The target is the fatty acid metabolism regulator protein from Maritalea.

Target sequence: MPRPNMSAKRIPQILDAAMLVFARNGLQSARLEEVALAAGVSKATIYLYFKSKDDLIAALMKRFFEQNMDVLQHLRLTKGDFRTILTDWVDQTEEMLSENKIFVAIGLEFYSYAGRNEAARKMVHGFFVEFRCILTEMIEQALSTRGQSTAPASDIAFGLMSLFEGSNVLGALFNWDTKMYRQVQTNMGYLLDGAGL

Starting design, a nanobody (VHH), numbered like the target sequentially along the chain shown: QVQLQESGGGLVQAGGSLRLSCAKSGRTYRGLAMGWFRQAPGKEREFVAAISYSGSRTNYADSVKGRFTILRDKGMNTAYLQMNSLEPEDTAVYYCAANYLSTMTPETVKFWGQGTQVTVSS

Backbone model:
């Protein structure tokens, strides 16, 4: 049974290594021995904290989606013009992803894993339900401020969410380039223009 | 947890220059914009400058435009504030900030440094 002090250090250490190994080798093909080597610990040490490879994957997914949710909550609480906030967020995100393609790769591995693991499926589903909810709330406020009907807000939110996620999938499949990152901003602009935002 | 550590503060005569540094450390899973705020005695913390994740966009408070330059070196995880033509009114504690967005206010900054004192004497 791991000591609380060691858990605070070892769990992040193992999860960081797992993210690298899983992104590189894929969730199915990656071995716990490879994670142990990358983390600088024994395989037995991994088993002190994680009962199985699936348990490790679930913990990594939880951390990944919690961090993405933290960003979305921050956007919701940020004061200012909706279009300006969203444009800033997309620009910052795409700059980061263009330089750190590992984050897109691991995300796609998690979606695939969710197709064959019910707990993972619930986690991914819960994330996207909340993602749409947050965007809908922000869009409702923006539309209301402009004196427009808020009725289309959920559909606009889904359109934006589909654009972002579709762009990540296509970017991963076509080895991201600068042109693809500009496409997200351009298409977001068309969608927002059409919505009167 | 993201941690920010400022350095480079000190005493300088009016008209002089200083360069502040802010080292970012800790686990970072998202790209962060970096920036600087300052707080003079008896005043509210105010925005000074910000720089986007890639360094491609910068923004400055009107009071420092033309005199201050924000820079970053992502390889060193460091942001810099080059302060030229310093005035006594620039005397303050300078705080490094990091945020998910390059647009920053004291209320919306995600991560703060501990601050470094800059004193401009006449």
């Amino acid at each position: 049974m791991p000591r609380p002090n060691m858990s605070a250090k070892r769990i992040p250490q193992i999860l960081d290594a797992a993210m690298l190994v899983f992104a590189r080798n894929g969730l199915q093909s990656a071995r716990l021995e490879e994670v142990a080597l990358a983390a600088g610990v024994s395989k037995a040490t991994i088993y002190l904290y994680f009962k199985s490879k699936d348990d490790l994957i679930a913990a990594l997914m939880k951390r990944f989606f919690e961090q993405n949710m933290d960003v979305l909550q921050h956007l919701r609480l940020t004061k200012g013009d909706f279009r300006t906030i969203l444009t800033d967020w997309v620009d910052q995100t795409e700059e980061m992803l263009s330089e750190n393609k590992i984050f897109v790769a691991i995300g796609l591995e998690f979606y695939s894993y969710a197709g064959r693991n019910e707990a993972a499926r619930k986690m991914v589903h819960g994330f996207f339900v909340e993602f749409r909810c947050i965007l809908t709330e922000m869009i409702e406020q923006a539309l209301s401020t402009r004196g427009q009907s808020t009725a289309p807000a959920s559909d606009i939110a889904f359109g934006l969410m589909s654009l972002f996620e579709g762009s990540n999938v296509l970017g991963a499949l076509f080895n991201w380039d600068t042109k693809m990152y500009r496409q997200v901003q351009t298409n977001m602009g068309y969608l927002l223009d059409g919505a009167g935002l | 947890q993201v941690q920010l550590q400022e350095s480079g503060g000190g005493l300088v005569q009016a008209g002089g220059s200083l360069r502040l540094s802010c080292a970012k450390s800790g686990r970072t899973y998202r790209g962060l914009a970096m920036g600087w705020f300052r707080q003079a005695p008896g005043k509210e913390r105010e925005f000074v400058a910000a720089i986007s994740y890639s360094g491609s966009r910068t923004n400055y408070a009107d009071s420092v435009k033309g005199r201050f330059t924000i820079l970053r070196d992502k390889g060193m995880n460091t942001a810099y504030l080059q302060m030229n033509s310093l005035e006594p009114e620039d005397t303050a504690v300078y705080y490094c900030a990091a945020n998910y967005l390059s647009t920053m206010t004291p209320e919306t900054v995600k991560f703060w440094g501990q601050g470094t004192q800059v004193t401009v004497s006449s």

Every structure and every effect on binding described here was computed by a prediction model; these are reasonable guesses, not laboratory measurements.

## Step 1: K110M

K110, in CDR3, formed a salt bridge with the target's D70 and lay against H74. The substitution put a methionine there. The variant was inferior to the working design by the score, so K110 stayed. M110 still rested on H74 but had no partner in D70. Losing that pairing of opposite charges is a likely reason, although Y29 of the binder also lost its contacts with D16 and R63.

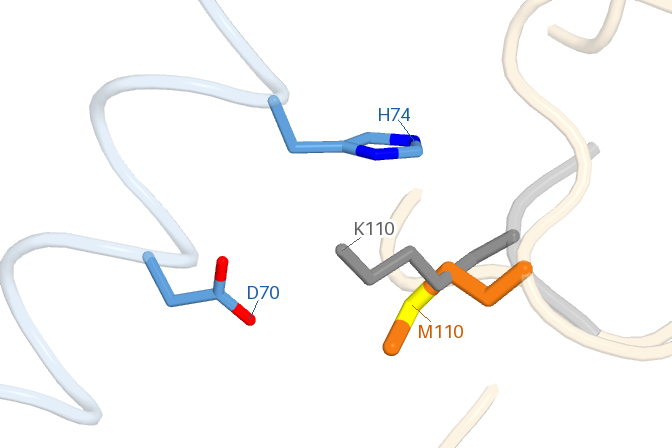
K110M beside target residues D70 and H74, with the old side chain in gray, the new one in orange and the target in blue. Here and below, any dashes link polar atoms that lie close in one sampled model; the description keeps to bonds found in a majority of the models.

## Step 2: Y100R

Y100, also in CDR3, hydrogen-bonded to D70, lay against D70, V71 and H74, and made a backbone hydrogen bond to Q92. The substitution replaced this aromatic residue with arginine. The model judged the variant far less likely to bind, and Y100 was kept. It found no placement for the variant that it trusted, so there are no new contacts to read. A charged side chain may simply suit a site beside the nonpolar V71 poorly.

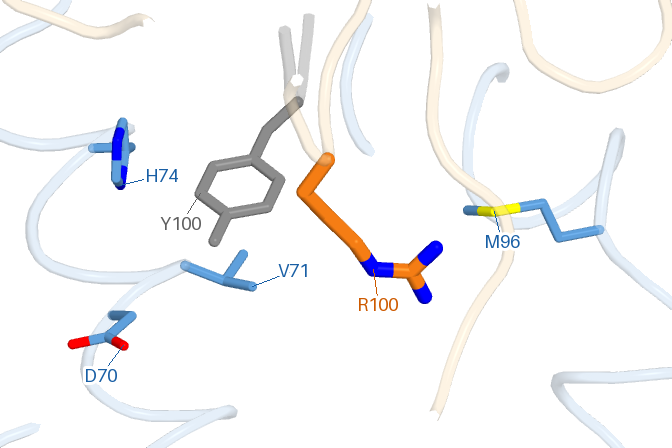
Y100R, with target residues D70, V71, H74 and M96.

## Step 3: Y53N, R57K, Y100D and T108Y

Four substitutions were made together. In CDR2, Y53 touched Q92, E95, M96, E99 and N100, while R57 formed salt bridges with D88 and D91. In CDR3, Y100 had the contacts just described, and T108 made a backbone hydrogen bond to H74. Computed binding went down sharply, and the working design was unchanged. Again the model settled on no reliable pose. Placing D100 near the acidic D70 may have hurt, but the four effects cannot be separated here.

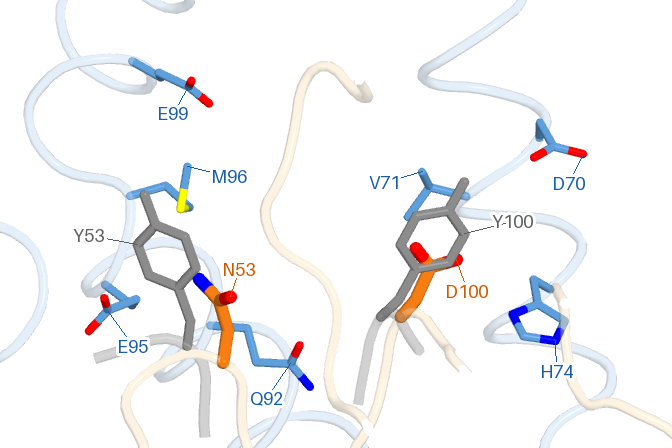
Y53N and Y100D, with target residues D70, V71, H74, Q92, E95, M96 and E99.

## Step 4: Y53N

Y53N was then tried alone. Y53 made a backbone hydrogen bond to Q92, lay against E95 and M96, and hydrogen-bonded to E99 and N100. Predicted binding was neither clearly stronger nor clearly weaker, and the working design kept Y53. N53 retained only the backbone bond to Q92, and Y29 lost its contacts with D16 and R63. The contacts do not explain why so many losses cost so little.

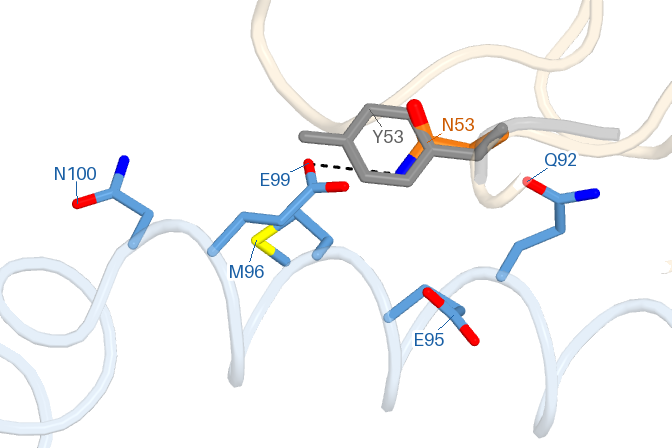
Y53N, with target residues Q92, E95, M96, E99 and N100.

## Step 5: Y29H, S52G, S54R and R57Q

In CDR1, Y29 hydrogen-bonded to D16 and R63 and lay against R63 and Q67. In CDR2, S52 only grazed Q92 and E95, S54 hydrogen-bonded to E95, and R57 paired with D88 and D91. All four were substituted at once. By the score the variant was level with the working design, which was not replaced. R54 gained a salt bridge with E99 and a hydrogen bond to S98, while H29 kept only Q67 and Q57 lost both salt bridges. Charge gained at one position may have offset charge lost at another.

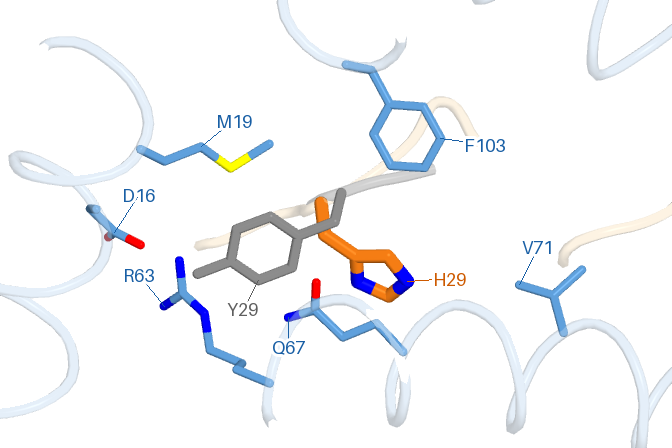
Y29H, with target residues D16, M19, R63, Q67, V71 and F103.

## Step 6: R30N, G31K, A33N and Y53W

Three of these substitutions fell in CDR1, where R30 hydrogen-bonded to N68 and T93 and lay against V71 and M96, while G31 and A33 had only slight contact with M96 and Q92 respectively. The fourth replaced Y53, with its contacts from Q92 to N100. Predicted binding was far weaker, and none was adopted. No trustworthy pose emerged. Larger side chains at the small G31 and A33 may have been hard to fit, but the step does not isolate them.

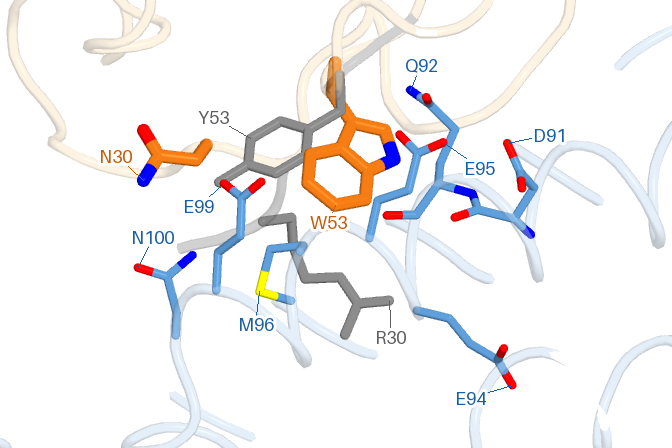
Y53W and R30N, laid onto the earlier design's pose, with target residues D91, Q92, E94, E95, M96, E99 and N100.

## Step 7: S102L

S102, in CDR3, hydrogen-bonded to D88 through both its backbone and its side chain. The substitution exchanged this small polar residue for leucine. The variant was superior by the score, and L102 became part of the working design. Its backbone bond to D88 remained, which suggests that the serine's side-chain bond was dispensable. Elsewhere R27, Y29 and S52 gained contacts, while R57 lost its salt bridge with D88. The contacts do not show what the leucine side chain itself contributes.

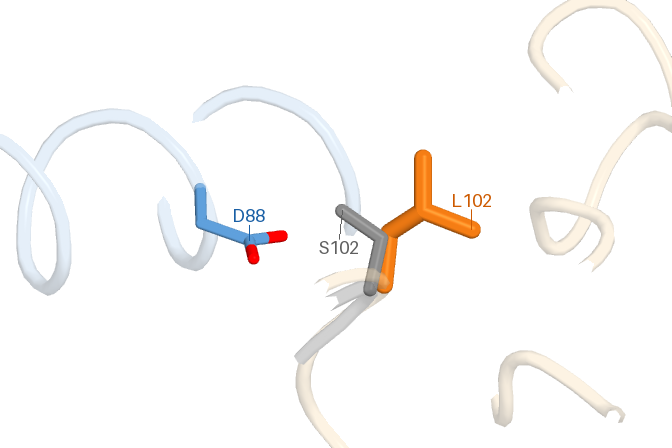
S102L, with target residue D88.

## Step 8: K110M

The substitution from step 1 was repeated in the new working design, where K110 still paired with D70 and lay against H74. Computed binding went down, and K110 stayed. M110 again kept H74 and lost D70, and Y29 again lost R63. The same inference holds: the nonpolar side chain could not replace the charge pairing.

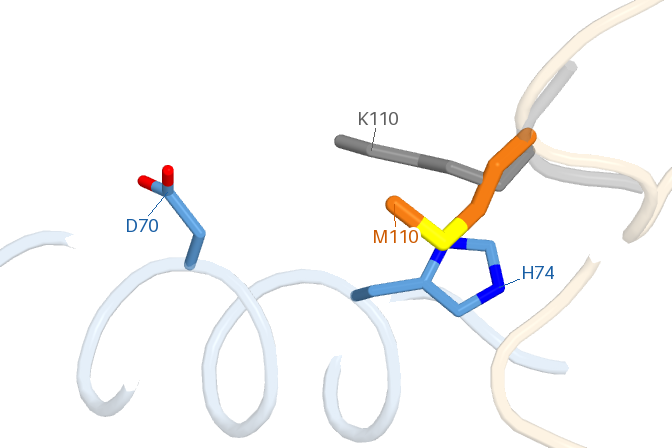
K110M in the updated design, with target residues D70 and H74.

## Step 9: T108D

T108, in CDR3, made a backbone hydrogen bond to H74 and rested on T78. The substitution introduced a negative charge. The model considered the variant more likely to bind, and D108 was carried forward. Its listed contacts were the same as the threonine's, and R27 even lost its salt bridge with D16, so the contacts do not account for the gain. One possibility is attraction to the positively charged K79, next to T78 in the target sequence, though no direct contact was predicted.

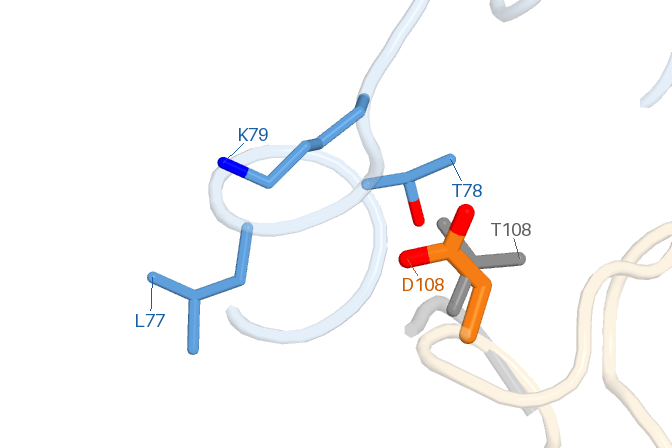
T108D, with target residues L77, T78 and K79.

## Step 10: L32F, S52R, S54G and N99S

L32 in CDR1 only skimmed Q92. In CDR2, S52 hydrogen-bonded to E95, as did S54, through both backbone and side chain. N99 in CDR3 hydrogen-bonded to H74. With all four substituted, the variant was far inferior by the score, and the working design stood. R52 did form salt bridges with D91 and E95, but G54 kept only its backbone bond and S99 lost its bond to H74. Those lost polar contacts may have mattered, though they seem modest for so large a drop.

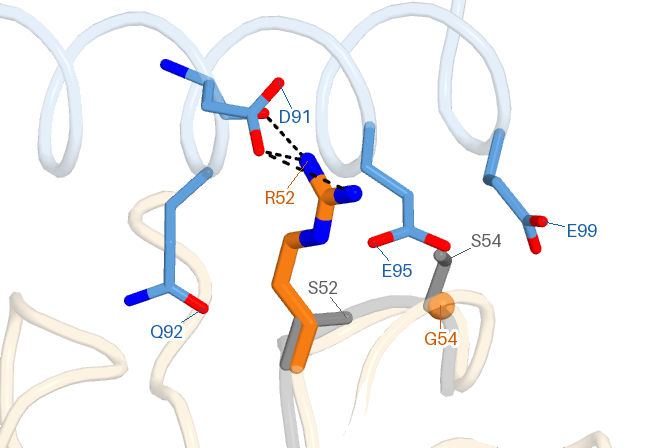
S52R and S54G, with target residues D91, Q92, E95 and E99.

## Step 11: R30F

R30 now hydrogen-bonded to N68 and lay against V71. The substitution traded its charge for an aromatic ring. Predicted binding was essentially unchanged, and R30 remained. F30 rested on Q67 and V71, and Y29 gained M19. Nonpolar contact probably made up for the lost hydrogen bond.

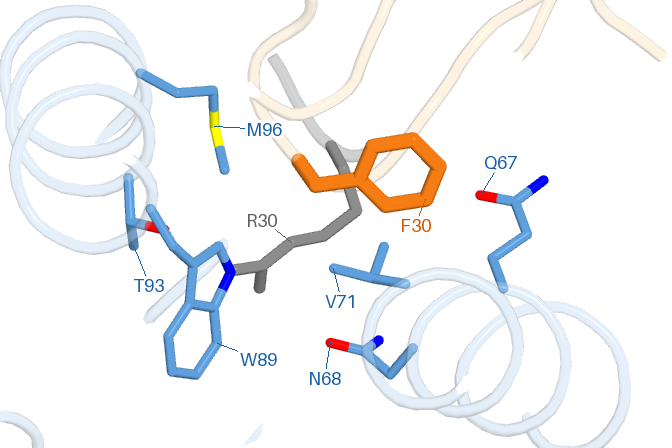
R30F, with target residues Q67, N68, V71, W89, T93 and M96.

## Step 12: G31M, L32I, T103R and D108S

G31 and L32 had only marginal contact with the target. T103 hydrogen-bonded to D88 through backbone and side chain, and D108 held H74 and T78. All four were substituted. The model rated the variant far less likely to bind, and nothing was carried forward. M31 reached Q92, T93 and M96, and R103 formed a salt bridge with D88, but S108 lost T78 and Y53 lost several contacts. Removing the negative charge at 108 may have contributed; the step cannot say how much.

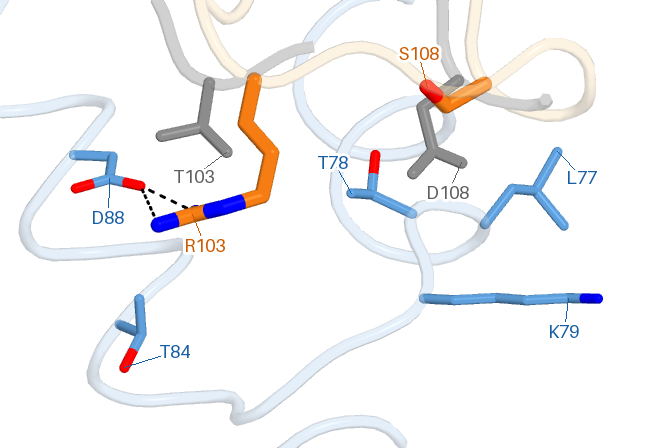
D108S and T103R, with target residues L77, T78, K79, T84 and D88.

## Step 13: R30F, S54R, Y100I and K110M

Here R30 touched N68 and V71, S54 hydrogen-bonded to E95, Y100 engaged D70, V71, H74 and Q92, and K110 paired with D70 and lay against H74. All four were substituted together. Computed binding went up, and all four entered the working design. F30 rested on Q67 and V71; R54 reached S98 and E99 while keeping E95; I100 lay against V71, H74, L75 and W89; M110 kept H74. Nonpolar I100 probably suits V71, L75 and W89, but the gain belongs to the set, and K110M had lost ground twice alone.

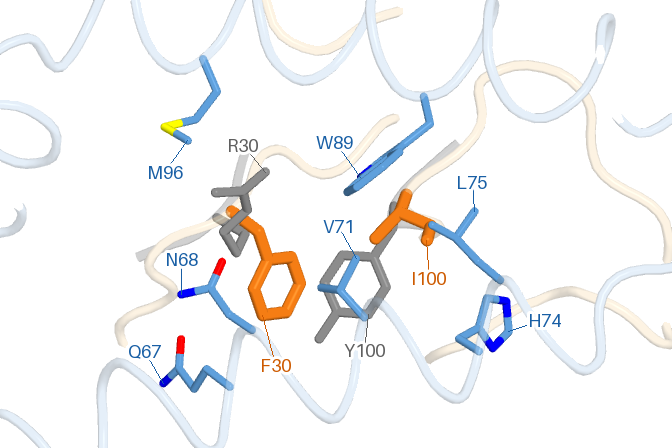
Y100I and R30F, with target residues Q67, N68, V71, H74, L75, W89 and M96.

## Step 14: G31N

G31 lightly touched Q92 and M96. The substitution gave it a polar side chain. Predicted binding was much weaker, so glycine stayed. Yet N31 hydrogen-bonded to the backbone of Q92 and T93 and lay against M96. These gains do not explain the result; the added bulk may have disturbed CDR2, where Y53 lost N100 and R54 lost S98 and E99.

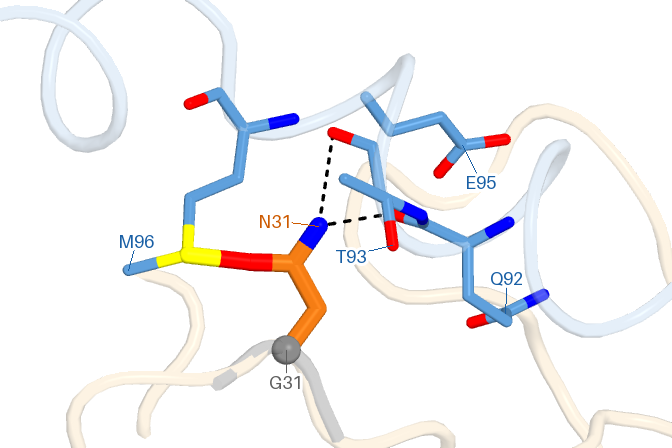
G31N, with target residues Q92, T93, E95 and M96.

## Step 15: A33I

A33, in CDR1, made only faint contact with Q92. The substitution enlarged it to isoleucine. By the score the variant was far inferior, and A33 was retained. I33 lay more fully against Q92, but R27 lost all its contacts with D16 and its backbone bond to Q67. The extra size probably displaced neighboring residues.

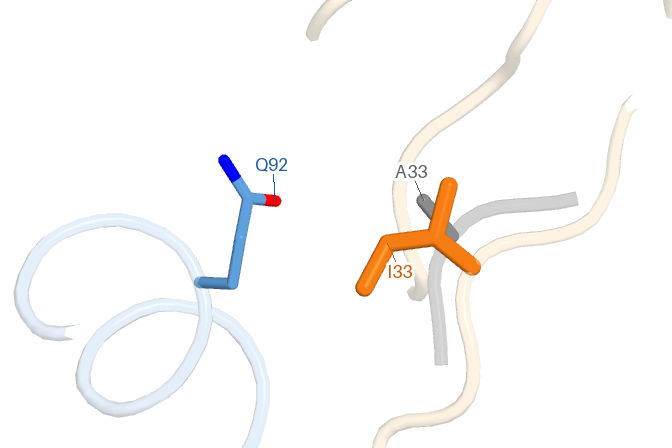
A33I, with target residue Q92.

## Step 16: Y29F, F30G, I100P and T103S

Y29 touched M19, R63, F64, Q67 and F103; F30 lay against Q67 and V71; I100 against V71, H74, L75 and W89; and T103 hydrogen-bonded to D88. After all four substitutions, the variant was less likely to bind, by the model, and the working design held. F29 kept only F64, G30 merely grazed M96, and P100 lost L75 and W89, while S103 preserved both bonds to D88. Reduced nonpolar contact is a likely cause, shared among several positions.

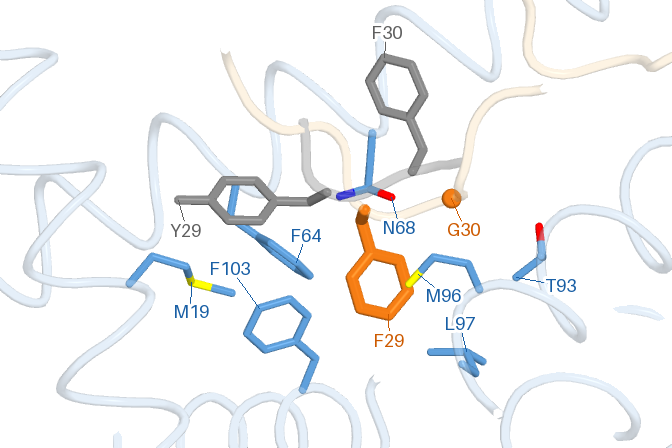
Y29F and F30G, with target residues M19, F64, N68, T93, M96, L97 and F103.

## The final design

The design from step 13 was the best overall, and its predicted binding was far stronger than the starting design's. It carries R30F, S54R, Y100I, S102L, T108D and K110M.

Final sequence: QVQLQESGGGLVQAGGSLRLSCAKSGRTYFGLAMGWFRQAPGKEREFVAAISYRGSRTNYADSVKGRFTILRDKGMNTAYLQMNSLEPEDTAVYYCAANILLTMTPEDVMFWGQGTQVTVSS

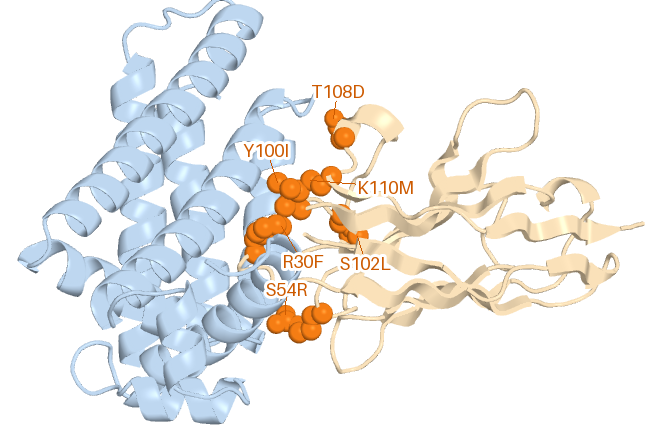
The whole final complex, with the target in pale blue, the binder in pale orange and the side chains that differ from the start as orange spheres.

## What this target wants from a binder

The predictions favor a nonpolar side chain at 100, against V71, H74, L75 and W89. Arginine there fared very badly alone, and aspartate and proline failed in sets; isoleucine's success also came in a set. At 30, phenylalanine matched arginine alone and belongs to the best design. Y29 is worth keeping for its many contacts, though its replacements were never tested singly.

Around the acidic D88, E95 and E99, polar and positive groups find partners: T103 at D88, S52 and S56 at E95, and R54 beside E95 and E99. Still, a salt bridge is no guarantee, since sets containing S52R and T103R did poorly despite forming them. Y53 makes many contacts, yet asparagine alone scored about the same.

Leucine at 102 and aspartate at 108 were each favored on their own, for reasons the contacts leave partly open. At 110, lysine was preferred while Y100 was present, but methionine is tolerated in the final combination. Above all, the predictions favor keeping 31 and 33 small: G31N and A33I each brought a large drop, even while adding contacts of their own.